Side-chain recognition between a minibinder and a dehydratase

The target is a dehydratase, with the sequence: MMWYEDIEPGRVSELGSYTFTADDIVGFASQFDPQPFHLSDEAARNSLFGRLAASGWQTASVFMKLNVERIERNKAAYIARGETPPALGPSPGFDNMRWPRPVLAGDTVTYRSTTLSKRLSATRAGWGLFQELNEGFNQNGDKVFEFTANVFAPVRLAGAA

The starting design is a 94-residue minibinder: GLSRAEQKKILEALRKVKDDLVEKIKKKEGMSKKAKKTAETATELFDPTLDMAMNVDDYKEDLGIESEEDEQKFFQSAVQWIMLFLLVLPWLLQ

Structure prediction before any mutation:
Amino acid sequence: MMWYEDIEPGRVSELGSYTFTADDIVGFASQFDPQPFHLSDEAARNSLFGRLAASGWQTASVFMKLNVERIERNKAAYIARGETPPALGPSPGFDNMRWPRPVLAGDTVTYRSTTLSKRLSATRAGWGLFQELNEGFNQNGDKVFEFTANVFAPVRLAGAA
Amino acid sequence: GLSRAEQKKILEALRKVKDDLVEKIKKKEGMSKKAKKTAETATELFDPTLDMAMNVDDYKEDLGIESEEDEQKFFQSAVQWIMLFLLVLPWLLQ
């Protein structure tokens, strides 16, 4: 959550990291994506992954958690400066989420967001829109997660009180 | 492709699932104040996105939505985002 005016095209925001332990991988997959190669190393050895691999949905879910935490940090920062935080704008979804490489048991994935552009809304007075590239990289620097989102942000001068 | 009426029915069903999940989170013992706050922040993101999907005509120019195919693609993307969030939120708050 940021006022439109505070959004800076080209800025990279580090979201944080998560280590995909075997226990976490099996725990998630048993509930949400119970494929054999997400449930045991034994099954995974006979798969294209060769090792216990995390569900792609787990990789996306870790991003979502870190993104919510970023929203909370941004809100707290506004309050600490004595400023009113902006209202949350809709996030209209994304172009094709993809997983270029698997996340294996023991991998640590670091997530970042890059602001690509911003513009004022053509139809919603007091709102802008920005495009954000979201990425996850394993400990070897390999990209394991990616999508681009559009996000609405309110204009401070039009609606801030 | 789904009609606007069918799309709205799906979106209202997702809102109901969200409301039920939020109530379960509020009542769940053992969740930290931080975890409950994170769930509330996540649900605050949910309603504006749902409302946008129900009112796509207000957003078409901003999102480059020009055809019925673009509308169906937008609807599917919004539903996928919402469903991913709802399915994994309790796990993320552990």
């Amino acid at each position: 959550m940021m006022w439109y005016e505070d959004i800076e095209p080209g800025r990279v925001s580090e979201l944080g990291s998560y280590t995909f332990t075997a226990d976490d991988i099996v725990g998630f997959a048993s509930q949400f994506d119970p494929q054999p190669f997400h449930l045991s190393d034994e099954a995974a050895r006979n798969s294209l992954f060769g090792r216990l691999a995390a569900s792609g949905w787990q990789t996306a879910s870790v991003f979502m958690k870190l993104n919510v935490e970023r929203i909370e940090r941004n809100k707290a920062a506004y309050i600490a400066r004595g400023e009113t935080p902006p209202a949350l704008g809709p996030s209209p979804g994304f172009d094709n989420m993809r997983w270029p490489r698997p996340v294996l048991a023991g991998d640590t994935v670091t997530y970042r967001s890059t602001t690509l552009s911003k513009r004022l809304s053509a139809t919603r007075a007091g709102w802008g829109l920005f495009q954000e590239l979201n990425e996850g990289f394993n400990q070897n620097g390999d990209k394991v997660f990616e999508f681009t989102a559009n996000v609405f942000a309110p204009v401070r001068l039009a609606g801030a009180a | 492709g789904l009609s606007r009426a069918e799309q709205k029915k799906i979106l209202e069903a997702l809102r109901k699932v969200k409301d039920d999940l939020v109530e379960k989170i509020k009542k769940k013992e053992g969740m930290s104040k931080k975890a409950k706050k994170t769930a509330e922040t996540a649900t605050e993101l949910f309603d504006p996105t749902l409302d946008m999907a129900m009112n796509v005509d207000d957003y078409k120019e901003d999102l480059g939505i020009e055809s019925e195919e673009d509308e169906q693609k937008f609807f599917q993307s919004a539903v996928q985002w919402i469903m991913l969030f709802l399915l994994v939120l309790p796990w993320l708050l552990q």

All structures and binding effects described here are computed predictions, and none has been measured.

The first variant makes the binder substitutions M31I and P48L, and it comes out ahead of the starting design in the prediction. In the binder's second helix, P48 rests against target P90, while L48 keeps that contact and also reaches target L88. Leucine offers more nonpolar surface and suits a helix better than proline does. Loop residue 31 has no lasting contact in either form, so L48 is the likelier contributor, though the two are not tested separately. This variant becomes the reference, the design on which later substitutions are made and against which they are judged.

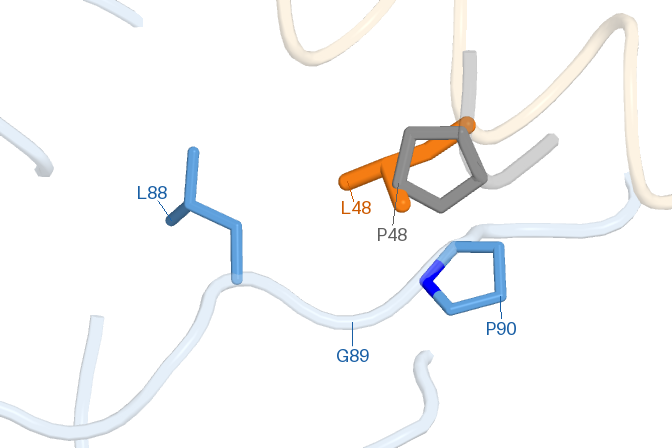
P48L beside target L88, G89 and P90, with the old side chain gray, the new one orange and target residues blue. Each close-up shows one of several predicted models, with close polar atoms joined by dashes; a bond that most other predictions lack is treated as absent in the text.

With A42L and L48H, the prediction stays about level. In the second helix, A42 only grazes target V68, whereas L42 lies against both M64 and V68. H48 retains the contacts with target L88 and P90 and hydrogen-bonds to the L88 backbone. The added contacts bring no net gain, perhaps because partly burying a polar ring costs what they provide. The reference stands.

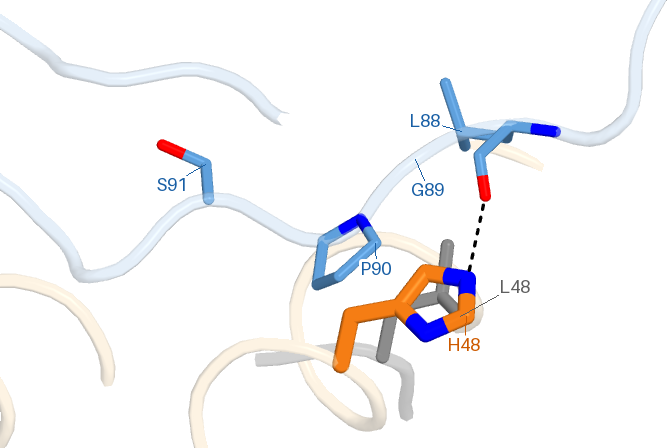
L48H beside target residues L88 to S91.

A variant combining A42E, A78G and L87I is about as likely to bind as the reference, by the model, and is not kept. E42 remains at the fringe of target M64 and V68. In the fourth helix, G78 skims target P92 as alanine does, and I87 meets the same aromatic residues as leucine, target F28, F32 and W57. That patch appears to accept either branching pattern of a nonpolar side chain.

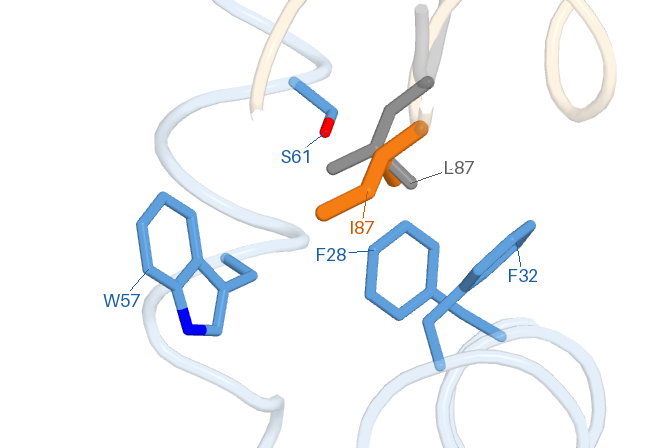
L87I among target F28, F32, W57 and S61.

The substitutions E44D, M52R and L84A together come out behind in the prediction and are discarded. The shorter D44 nearly loses touch with target L88. R52, in the second helix, trades target P90 for G93 and F94 and hydrogen-bonds to the P92 backbone, but it brings a charge to a largely nonpolar loop. In the fourth helix, L84 fills the space among target W57, A60, M64 and F94, and alanine reaches neither aromatic ring. Lost hydrophobic packing is a plausible cause, although the blame cannot be divided.

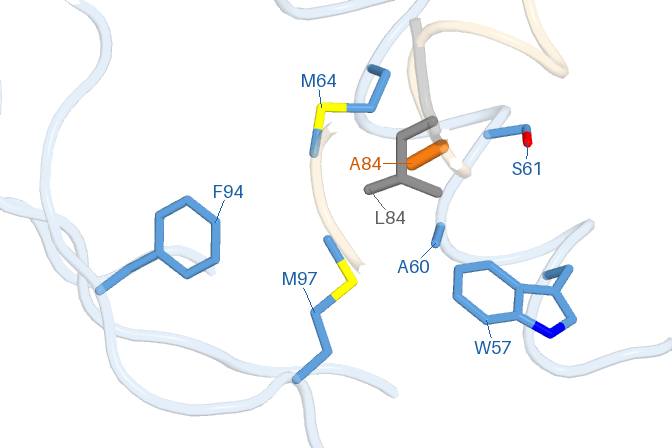
L84A among target W57, A60, M64 and F94.

K36A, A78M and W91M give a variant that the model finds more likely to bind. Position 36 makes no persistent contact before or after. M78 settles against target P92, which alanine hardly reaches. Near the end of the fourth helix, W91 contacts target Y18, V62 and K65, while M91 exchanges Y18 for S61. Flexible methionines may adapt well to these surfaces, but neither is tested alone. All three substitutions pass into the new reference.

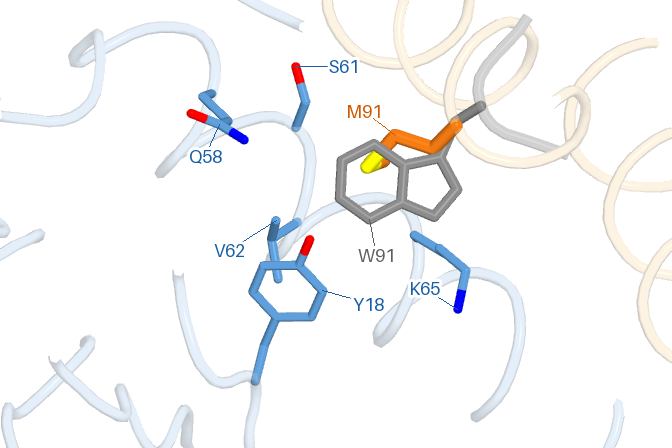
W91M near target Y18, S61, V62 and K65.

E61D alone leaves the prediction essentially unchanged and is not adopted. This residue of the binder's third helix lies against target T123 as either glutamate or aspartate. The charge and the contact both survive the shortening, which suggests that length matters little here.

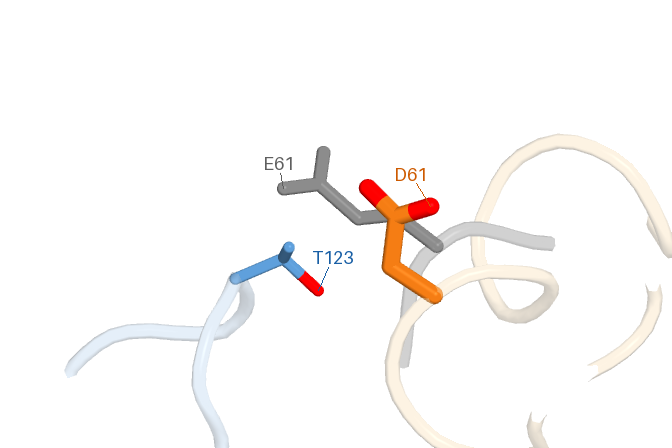
E61D next to target T123.

The pair L45M and M83F also finishes level with the reference in the prediction. M45, in the second helix, preserves leucine's contact with target L88 and extends to I71. F83, in the fourth, leans on target W57 just as methionine does. Each exchanges one hydrophobic side chain for another, with no evident advantage, and neither is retained.

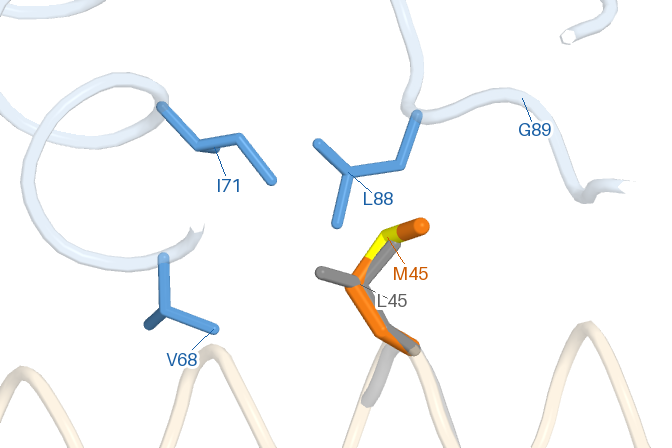
L45M near target V68, I71 and L88.

The single substitution T41K comes out far behind in the prediction. In the second helix, T41 sits against target V68 and E72 and hydrogen-bonds to E72. Lysine forms a salt bridge with E72 and adds contacts with target I71 and L88, yet it also places its positive charge close to target K75. Repulsion, together with the cost of stripping water from a charged group beside nonpolar residues, probably outweighs the salt bridge. The reference keeps threonine.

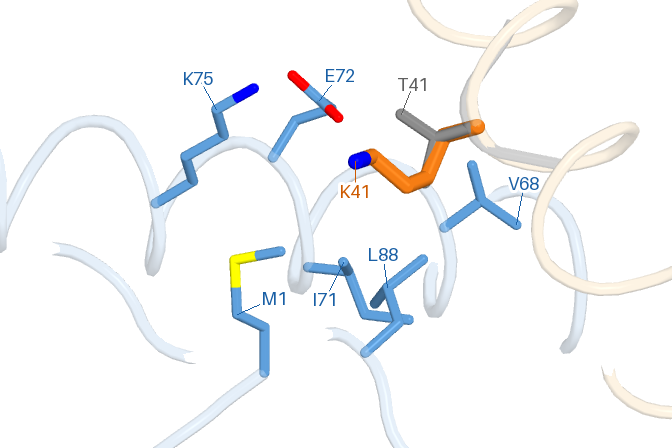
T41K among target V68, I71, E72, K75 and L88.

When T41M is combined with L87M and L92Y, the model sees about the same likelihood of binding, so the reference is unchanged. M41 touches target V68, I71, E72 and L88, as lysine does, but it is uncharged and makes no hydrogen bond to E72. This supports charge, more than length or the lost threonine hydrogen bond, as the trouble with lysine, although the accompanying substitutions could mask a cost. M87 stays on target F28, F32 and W57 while releasing S61, and Y92 lies along target K65, which leucine only brushes.

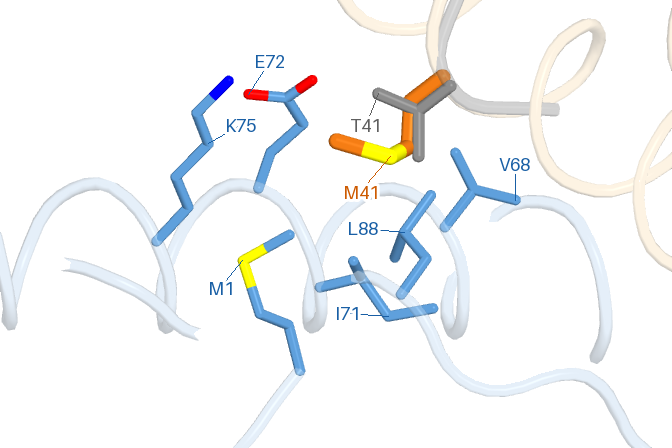
T41M among target V68, I71, E72, K75 and L88.

A variant carrying A42R, T49D and L63I is less likely to bind, by the model, and is dropped. R42 keeps alanine's contact with target V68 but also lies against K65, another positively charged residue. Since leucine and glutamate at 42 both appear in level variants, a positive charge may be the unwelcome feature. D49 hydrogen-bonds to the backbone of target S91, where threonine makes only a glancing contact, though aspartate may be costly to bury. I63, in the third helix, adds target F152 to the contact with P92. The contacts do not single out a cause.

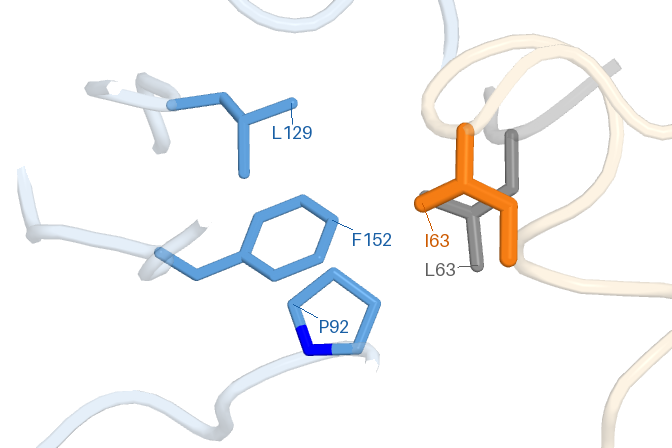
L63I beside target P92, L129 and F152.

Together, L45D, L48Q and L84M fall far behind in the prediction and are not carried forward. D45 still meets target L88, but now presents a carboxylate to a hydrocarbon side chain. Q48 shifts from target L88 to P90. M84 holds all of leucine's contacts and adds target M97, so it leaves no obvious gap. The likeliest inference is that replacing both leucines beside target L88 costs too much nonpolar packing. Histidine at 48, which appears in a level variant, is also polar but keeps that contact.

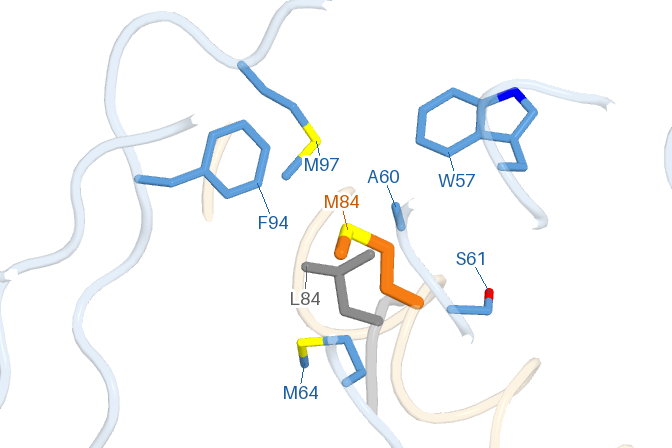
L84M among target W57, A60, M64, F94 and M97.

F85L, made on its own, comes out ahead in the prediction and becomes the reference. In the fourth helix, phenylalanine contacts target M64 and V68, whereas leucine touches only M64, and binder L87 also loses its contact with target W57. The contacts do not explain the gain. A smaller side chain may simply let the helices fit together with less strain.

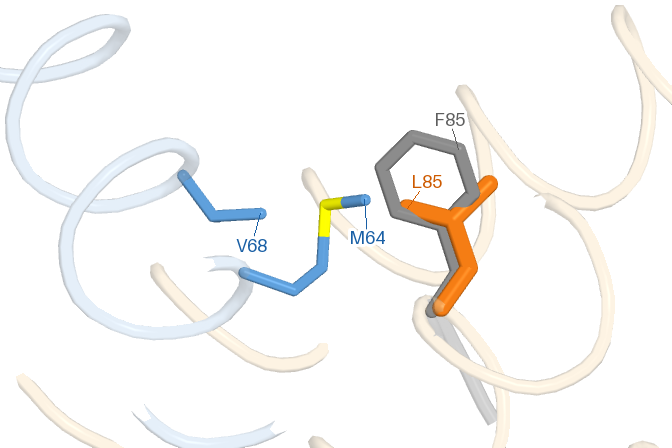
F85L beside target M64 and V68.

With K37H, E61D and D62E, the predicted standing hardly moves, and the set is left aside. H37 largely withdraws from target E72, and D61 leaves target A122 and only skims T123. In the third helix, D62 hydrogen-bonds to target R119, S121, A122 and T123 through a mix of side-chain and backbone groups. E62 preserves this network, adds a salt bridge with R119 and reaches target L129 and F152. Either acid seems to suit the site, and any benefit from glutamate may be offset by the looser contacts at 37 and 61.

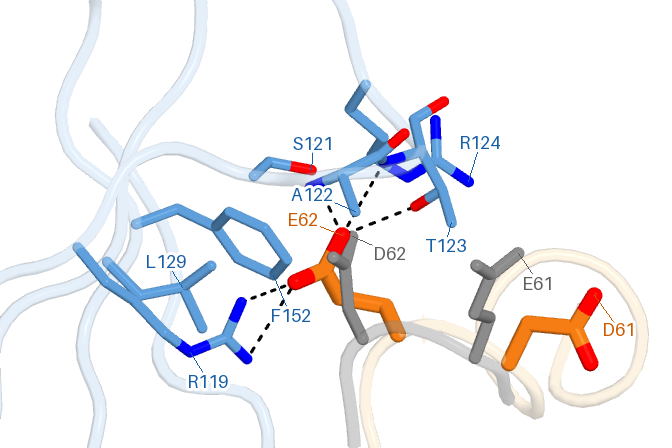
D62E and E61D near target R119, S121, A122, T123, L129 and F152.

Q80M makes binding neither more nor less likely, by the model, and is not kept. In the fourth helix, glutamine rests on target F94 and hydrogen-bonds to its backbone. Methionine gives up the bond, stays on F94 and gains target W57. A polar interaction is apparently exchanged for nonpolar packing of similar worth.

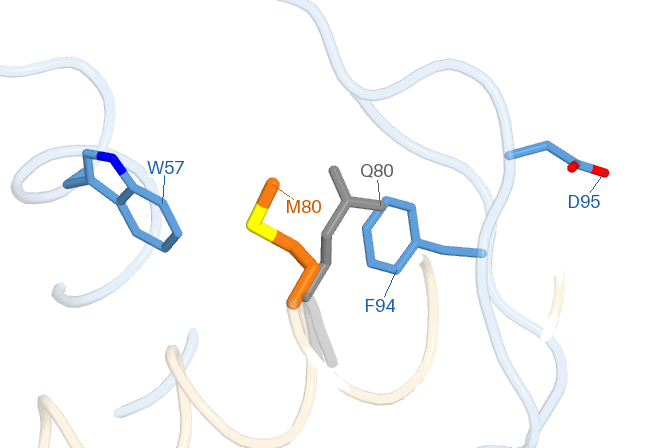
Q80M beside target W57, F94 and D95.

M52W comes out behind in the prediction, so methionine stays. M52 lies along target P90, S91 and P92 and touches F152. Tryptophan retains P90 and F152 but abandons S91 and P92 for R124. The rigid ring probably cannot follow the loop as a flexible chain does. Arginine here also belongs to a variant that falls behind, consistent with a preference for a slender, uncharged side chain.

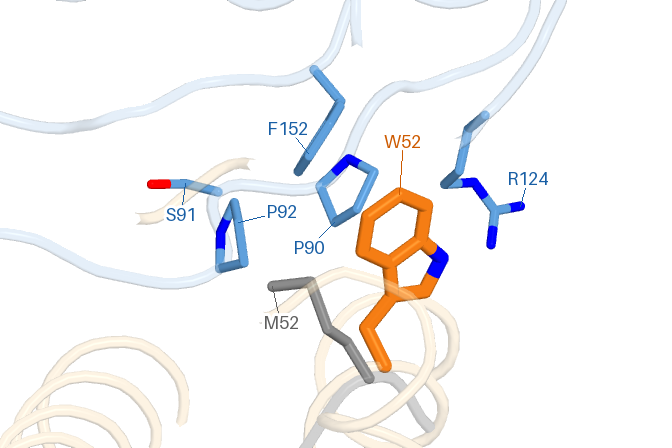
M52W among target P90, S91, P92, R124 and F152.

The best design overall carries M31I, K36A, P48L, A78M, F85L and W91M. It comes out far ahead of the starting design in the prediction, and its interface is modelled with confidence. Its sequence is: GLSRAEQKKILEALRKVKDDLVEKIKKKEGISKKAAKTAETATELFDLTLDMAMNVDDYKEDLGIESEEDEQKFFQSMVQWIMLLLLVLPMLLQ

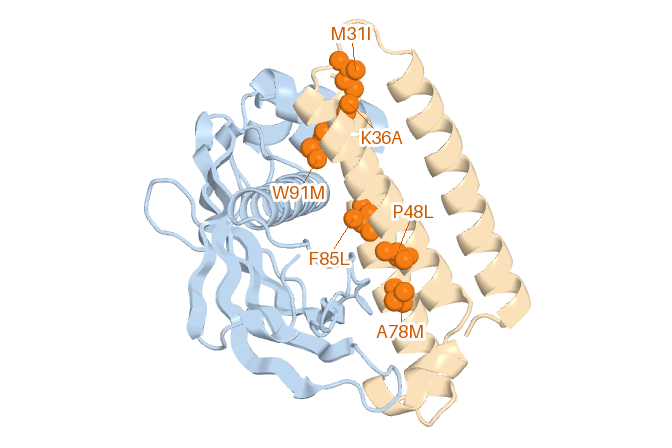
The final complex, with the target pale blue, the binder pale orange and side chains that differ from the start as orange spheres.

The predictions favor a binder with well-fitted nonpolar side chains along its second and fourth helices. Binder L45 and L48 cover target L88, while M52 and M78 meet the target loop around P92. Binder W81, never varied, lies among target M64, F94, F147 and A149, and L84 fills the space beside target W57 and F94. Leucine is preferred to phenylalanine at binder 85, several aliphatic residues serve at 87, and methionine suits 91.

The modelled polar contacts come from binder T41 with target E72, an acid at binder 62 with the target segment from R119 to T123, and binder S77 and Q80 with the target F94 backbone. The predictions argue most directly against lysine at binder 41 and tryptophan at 52. With less certainty, because these changes come in groups, they disfavor a positive charge at 42 or 52, polar replacements for both leucines at 45 and 48, and alanine at 84. On this target, fit and charge placement appear to matter more than added contacts.